# Fitting a nanobody to a charged helix on a NUDIX hydrolase

This site on a NUDIX hydrolase from an Elusimicrobiota bacterium mixes exposed hydrophobic side chains with glutamates and arginines. The problem for a binder is to cover the greasy parts without leaving nearby charges cut off from both water and a partner.

Target sequence: MIKEFSSGGIVIRDDEILLILMKTITGEKVWTFPKGHIENGETQREAALREVFEETGVICEIIDEKEFYISHYFFYRNKKKIEKKVFWYLMKPVKDTGEIQTPQEIEDVKWVSIKESLGLLKYDSDKEMVAKLKEWKSR

Starting nanobody: QVQLQESGGGLVQAGGSLRLSCVASGRTSSFIMTVWFRQAPGKERKFVAAIVGGETVYAESVKGRFTISRDNAKNTVHLQMNSLKPEDTAVYYCHSLFRGLGRFYWGKGTQVTVSS

Structure prediction before any mutation:
Amino acid sequence: MIKEFSSGGIVIRDDEILLILMKTITGEKVWTFPKGHIENGETQREAALREVFEETGVICEIIDEKEFYISHYFFYRNKKKIEKKVFWYLMKPVKDTGEIQTPQEIEDVKWVSIKESLGLLKYDSDKEMVAKLKEWKSR
Amino acid sequence: QVQLQESGGGLVQAGGSLRLSCVASGRTSSFIMTVWFRQAPGKERKFVAAIVGGETVYAESVKGRFTISRDNAKNTVHLQMNSLKPEDTAVYYCHSLFRGLGRFYWGKGTQVTVSS
């Protein structure tokens, strides 16, 4: 079994979060949060900040040093079972550059209200993160 | 403690060139990414250029004139500014993310003045 590690960001601005529209391997387009693989020598937080910039063009700062959520799931690639963990960090935007570094993978980038996002998000773990985010904001 | 310092600014005539450097001091490591911003008097800070994992991106207003590069041996990021125009006049800031430090750091800025 192969293990893969990624990091991503939940970028919040007032009552809005930043989502990306990406193509899956089947060609389906799915709204989700920005994330990517942790590269050699990066901490989880560094990878999250870099991937959010690469996929959205938004430069961010992390709000809390500890991860906000961890996604944990299994899938198959080339007949091998993959165990995947994604470390998620809450972020605030510093600057939107308007330039996406991976335009072939990312079809769109959108600020959406936290409430509206539940109608766009497809993955259960993404919806769980939004539920946790709503709880965090009410405190 | 970590500090970023820009250098290489100054006064130059339109059409001229300047090379800015962004140098880290303190306990630092290699750059993950660096973003150059600029801020003209009375205006908000604007994106200029970024270098991330060997890839570069530029604001439209500077494409073809500015080049961002990294010198890993000196732990320095450069911004080569050619064909300078009066509208390039601003304080230029670097904003860098380093391996193992877990956050971005701002530089203190360097003044660039382009006379007509």
């Amino acid at each position: 079994m192969i293990k893969e590690f990624s990091s991503g960001g939940i970028v919040i601005r007032d009552d809005e979060i930043l989502l990306i529209l990406m193509k899956t391997i089947t060609g389906e387009k799915v709204w989700t949060f920005p994330k990517g693989h942790i590269e050699n020598g990066e901490t989880q937080r560094e990878a999250a900040l870099r991937e959010v910039f690469e996929e959205t063009g938004v430069i961010c700062e992390i709000i809390d040093e500890k991860e906000f959520y961890i996604s944990h799931y299994f899938f198959y690639r080339n007949k091998k079972k993959i165990e995947k963990k994604v470390f998620w960090y809450l972020m605030k935007p510093v600057k939107d550059t308007g330039e996406i570094q991976t335009p072939q993978e990312i079809e769109d980038v959108k600020w959406v209200s936290i409430k509206e996002s539940l109608g766009l998000l497809k993955y259960d773990s993404d919806k769980e993160m939004v539920a946790k985010l709503k709880e965090w904001k009410s405190r | 403690q970590v500090q970023l310092q820009e250098s290489g600014g100054g006064l130059v005539q339109a059409g001229g060139s300047l090379r800015l450097s962004c140098v880290a001091s303190g306990r630092t490591s290699s750059f993950i990414m660096t973003v150059w911003f600029r801020q003209a008097p009375g205006k908000e800070r604007k994106f200029v250029a970024a270098i991330v994992g060997g890839e570069t991106v530029y604001a439209e207003s500077v494409k073809g004139r500015f080049t961002i590069s990294r010198d890993n041996a000196k732990n320095t990021v450069h911004l080569q500014m050619n064909s300078l125009k009066p509208e390039d006049t601003a304080v230029y800031y670097c904003h860098s993310l380093f391996r193992g430090l877990g956050r971005f750091y701002w530089g203190k800025g360097t003044q660039v003045t382009v006379s007509s």

Every structure here is a computed model, and every outcome is a prediction rather than a measurement. Each mutant is built on, and compared with, the best design so far, called the working design.

## 1. G100R

The binder's Gly100, in CDR3, hydrogen-bonds through its backbone to target Glu46. Should G100R be adopted, the target is predicted to be held more weakly. No reliable pose emerges, but the loop may need glycine's small size or flexibility. Gly100 stays.

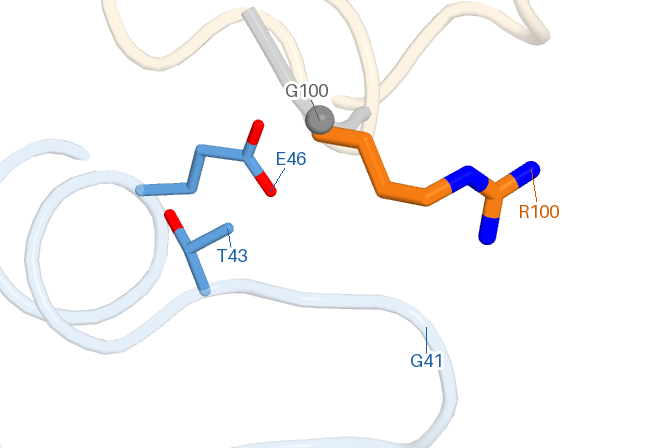
G100R beside target Gly41, Thr43 and Glu46, with the old residue gray, the new one orange and the target's residues blue. Here and below, any dashes link polar atoms that lie close in one sampled model; the text follows the consensus of the predictions, so the two can differ.

## 2. M33L/G102A

Met33 in CDR1 rests on target Phe53, while the backbone of Gly102 in CDR3 bonds to target Glu46. The modelled interface for M33L/G102A is likely better than the working design's, so both substitutions are kept.

Leu33 touches target Arg50 as well as Phe53, and Ala102 retains the backbone bond while meeting target Arg45. Either added contact could account for the gain.

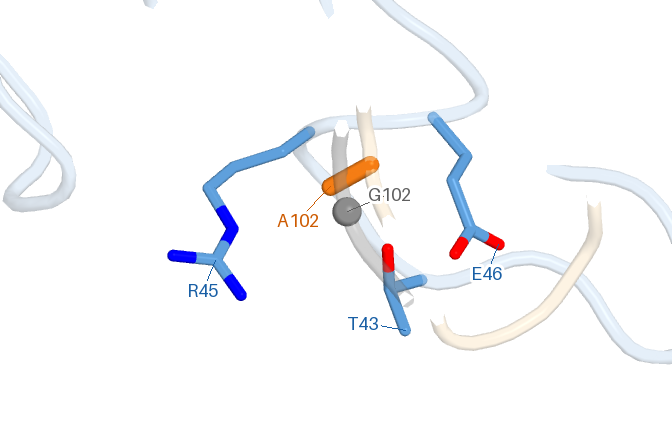
G102A with target Thr43, Arg45 and Glu46.

## 3. I32L

Ile32 in CDR1 lies against target Glu46 and Arg50. Where I32L is made, predicted affinity drops sharply, and the mutant is set aside. Its placement is uncertain. Since the two residues are isomers, shape probably matters here more than hydrophobicity alone.

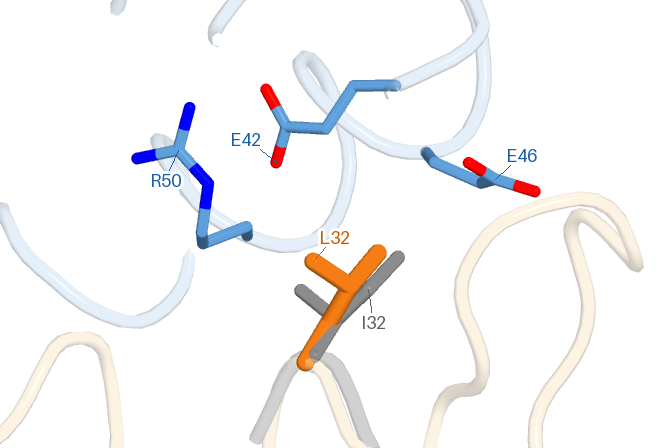
I32L with target Glu42, Glu46 and Arg50.

## 4. L97S/F104Y

In CDR3, Leu97 contacts target Leu49 and Arg50, and Phe104 contacts target Ile59. Modelled with the target, L97S/F104Y seems a far weaker binder and is dropped.

There is no dependable pose to inspect. Both substitutions bring hydroxyls toward hydrophobic surface, and serine also removes bulk, so either could be responsible.

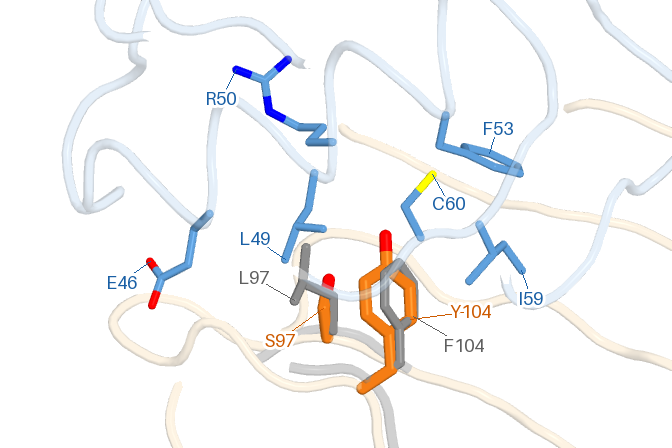
L97S/F104Y laid onto the working design's pose, near target Leu49, Arg50, Phe53 and Ile59.

## 5. L101F

Leu101 in CDR3 makes another backbone hydrogen bond to target Glu46. Against this target, L101F is predicted to be strongly unfavorable, so leucine stays. The model cannot place the mutant with confidence; perhaps the ring disturbs the loop that presents those backbone groups.

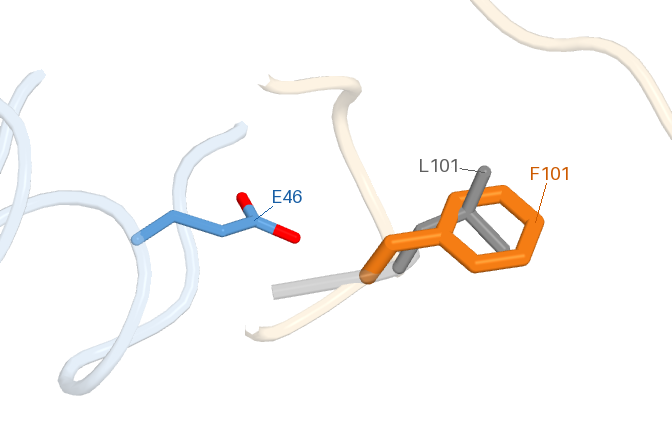
L101F with target Glu46.

## 6. A50Q/A102W

Ala50 in CDR2 sits against target Phe53, while the binder's Ala102 touches target Arg45 and bonds to Glu46. Should A50Q/A102W be adopted, the target is expected to be held much more weakly, and neither is kept.

No convincing complex forms in the model. Both substitutions enlarge small contact residues, making crowding plausible at either position.

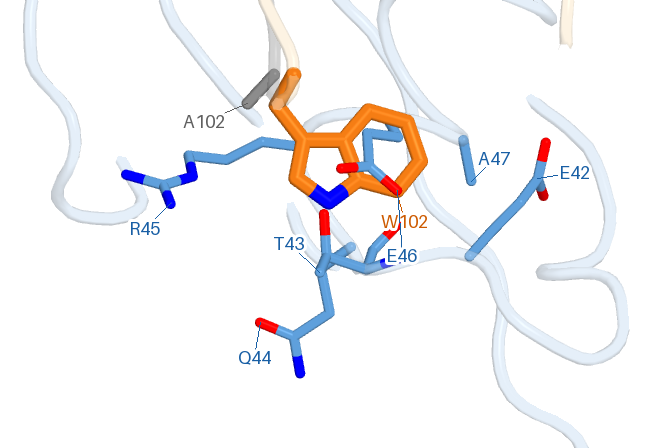
A102W laid onto the working design's pose, near target Thr43, Arg45 and Glu46.

## 7. L101F/R103G

In CDR3, Leu101 bonds through its backbone to target Glu46, and Arg103 only grazes target Leu49. The computed interface for L101F/R103G is likely far worse than the working design's, so the pair is discarded. The pose is again unresolved, and removing the arginine evidently fails to rescue Phe101.

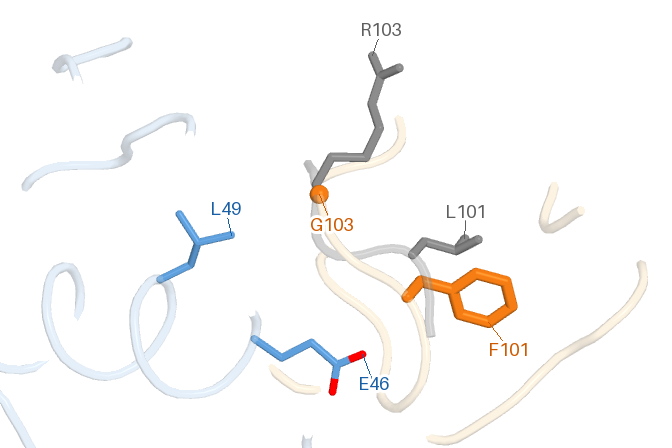
L101F/R103G with target Glu46 and Leu49.

## 8. L101F/A102G

The binder's Leu101 and Ala102 both bond to target Glu46, and Ala102 also meets target Arg45. Where L101F/A102G is made, predicted affinity slips, and the working design stands.

Both backbone bonds survive, but position 102 loses target Arg45 and the binder's Leu33 loses target Arg50. Glycine may let the loop accommodate Phe101, at a cost in packing.

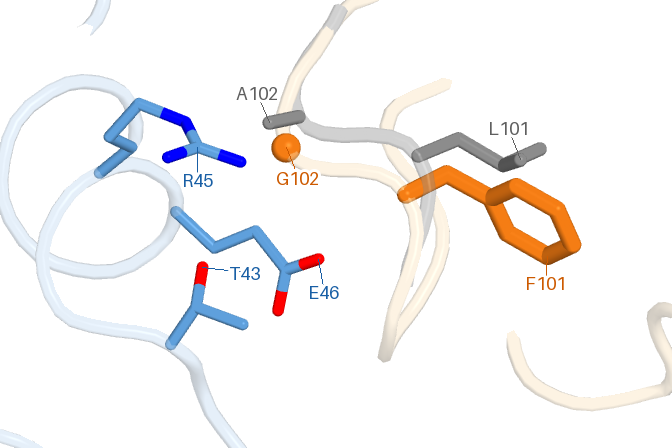
L101F/A102G with target Thr43, Arg45 and Glu46.

## 9. F104L

The binder's Phe104 leans on target Ile59. In the modelled complex, F104L appears to bind far more weakly, so phenylalanine stays. No trustworthy pose results. Leucine is still hydrophobic, which suggests that the ring's reach or flat face matters.

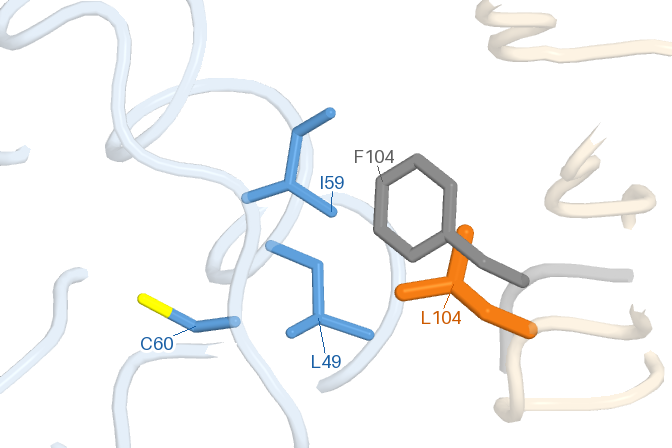
F104L with target Leu49, Ile59 and Cys60.

## 10. V52R

Val52 in CDR2 touches target Arg50 and Glu54. The prediction for V52R is favorable, and it joins the working design.

Arg52 forms salt bridges with target Glu39 and Glu54 while still lying against target Arg50. The two bridges presumably outweigh that nearby like charge. Elsewhere, the binder's framework Glu44 gains a salt bridge to target Lys95, and its Leu33 loses contact with target Arg50.

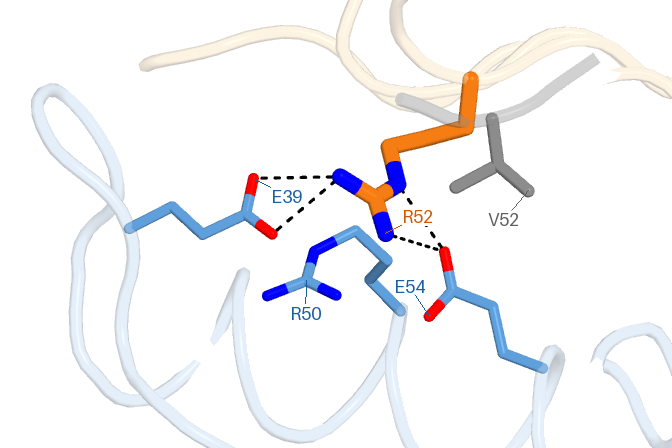
V52R with target Glu39, Arg50 and Glu54.

## 11. A50V/R52W

In CDR2, Ala50 meets target Phe53, and Arg52 bridges target Glu39 and Glu54 beside Arg50. Should A50V/R52W be adopted, the predicted hold on the target becomes much weaker, so it is rejected.

The binding geometry is uncertain. Tryptophan cannot make the salt bridges and valine may crowd target Phe53, but their effects cannot be separated.

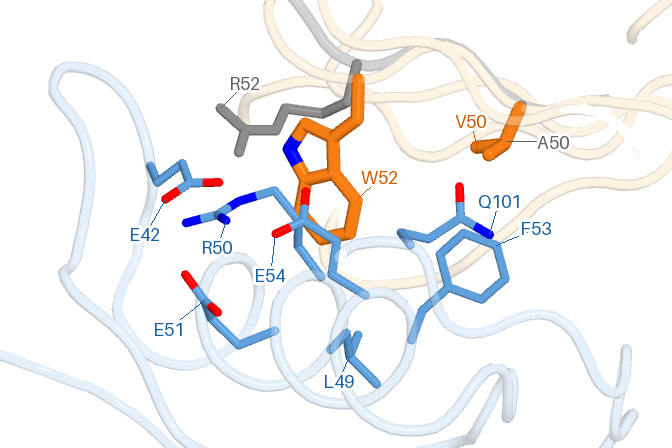
A50V/R52W laid onto the working design's pose, near target Arg50, Phe53 and Glu54.

## 12. F98L/R99Y

In CDR3, Phe98 just brushes target Glu46, and Arg99 rests on target Gly41. The predicted interface for F98L/R99Y is likely better than the working design's, and both carry forward.

Leu98 remains peripheral, Tyr99 covers target Gly41 and Glu42, and the binder's Val35 picks up target Ile59. The ring's broader coverage may help, though neither substitution is tested alone.

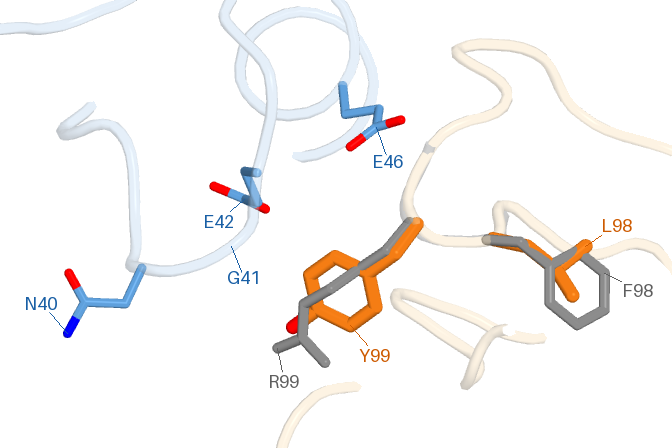
F98L/R99Y with target Asn40, Gly41, Glu42 and Glu46.

## 13. L97N

The binder's Leu97 nestles against target Leu49 and Arg50. Where L97N is made, computed affinity falls steeply, so leucine is retained. The model offers no firm pose. Like serine earlier, asparagine probably loses hydrophobic packing and is costly to pull out of water.

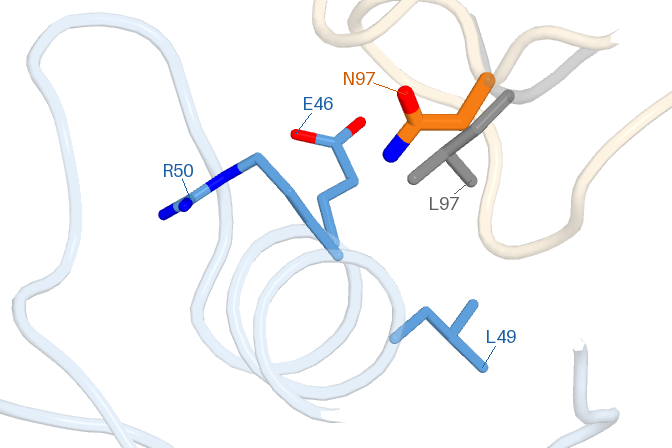
L97N with target Glu46, Leu49 and Arg50.

## 14. I32T/A102P

The binder's Ile32 contacts target Glu46 and Arg50, while its Ala102 touches target Arg45 and bonds to Glu46. Modelled with the target, I32T/A102P looks like a much weaker binder and is abandoned.

Its contacts cannot be read reliably. Proline lacks the backbone NH that a carboxylate needs, and threonine is smaller and more polar than isoleucine; either could hurt.

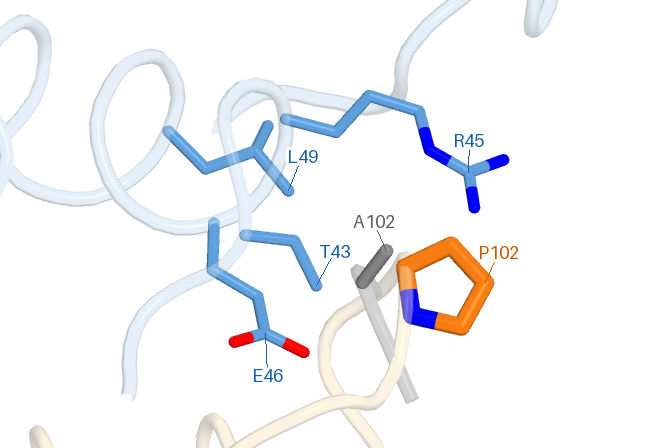
A102P laid onto the working design's pose, near target Thr43, Arg45, Glu46 and Leu49.

## 15. V57S

Val57 in CDR2 lies against target Glu99 and Gln101. V57S is computed to be favorable and is kept. Ser57 trades that packing for a hydrogen bond to target Gln101, suggesting that a hydroxyl suits this polar loop better than methyl groups do.

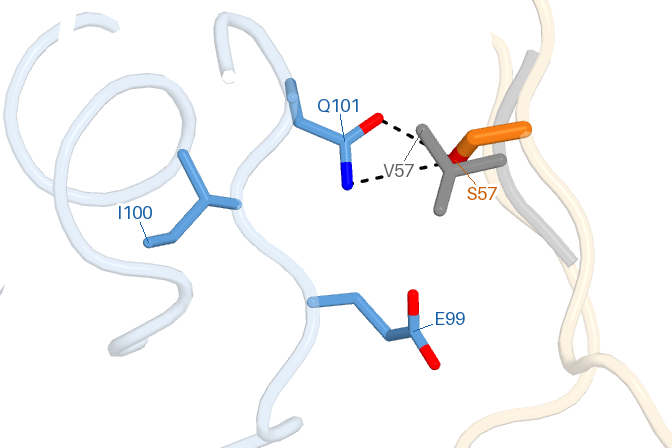
V57S with target Glu99, Ile100 and Gln101.

## The resulting design and its lessons

The best design carries M33L/V52R/V57S/F98L/R99Y/G102A. It is predicted to bind far better than the starting nanobody, and its interface is modelled with confidence.

Final sequence: QVQLQESGGGLVQAGGSLRLSCVASGRTSSFILTVWFRQAPGKERKFVAAIRGGETSYAESVKGRFTISRDNAKNTVHLQMNSLKPEDTAVYYCHSLLYGLARFYWGKGTQVTVSS

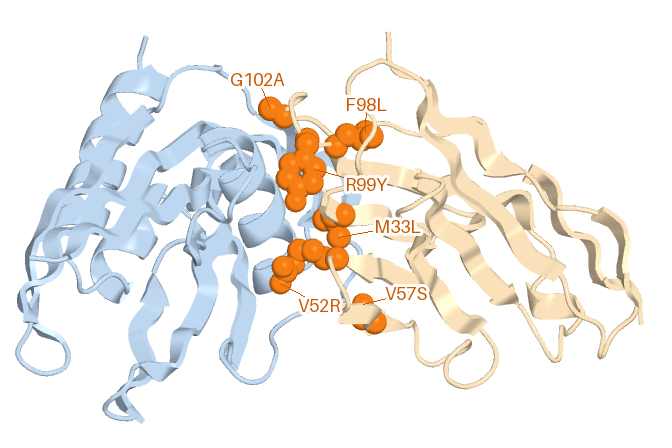
The final complex, with the target pale blue, the binder pale orange and side chains that differ from the start as orange spheres.

The predictions favor a binder whose backbone at positions 100 to 102 hydrogen-bonds to target Glu46, with Gly-Leu-Ala the best sequence tried. They also favor closely fitted hydrophobic residues: Ile32 against target Glu46, Leu97 against target Leu49 and Arg50, and Phe104 against target Ile59. The binder's Leu33, Val35 and Ala50 cover target Phe53.

Around that core, the models prefer Arg52 for target Glu39 and Glu54, Ser57 for target Gln101, and possibly Tyr99 over target Gly41 and Glu42. In the binder, they argue against extra bulk at 100 and 101, polar residues at 97, and even conservative swaps to leucine at 32 and 104. Larger residues at 50, tryptophan at 52, and tryptophan or proline at 102 also look risky, though that evidence comes only from paired substitutions.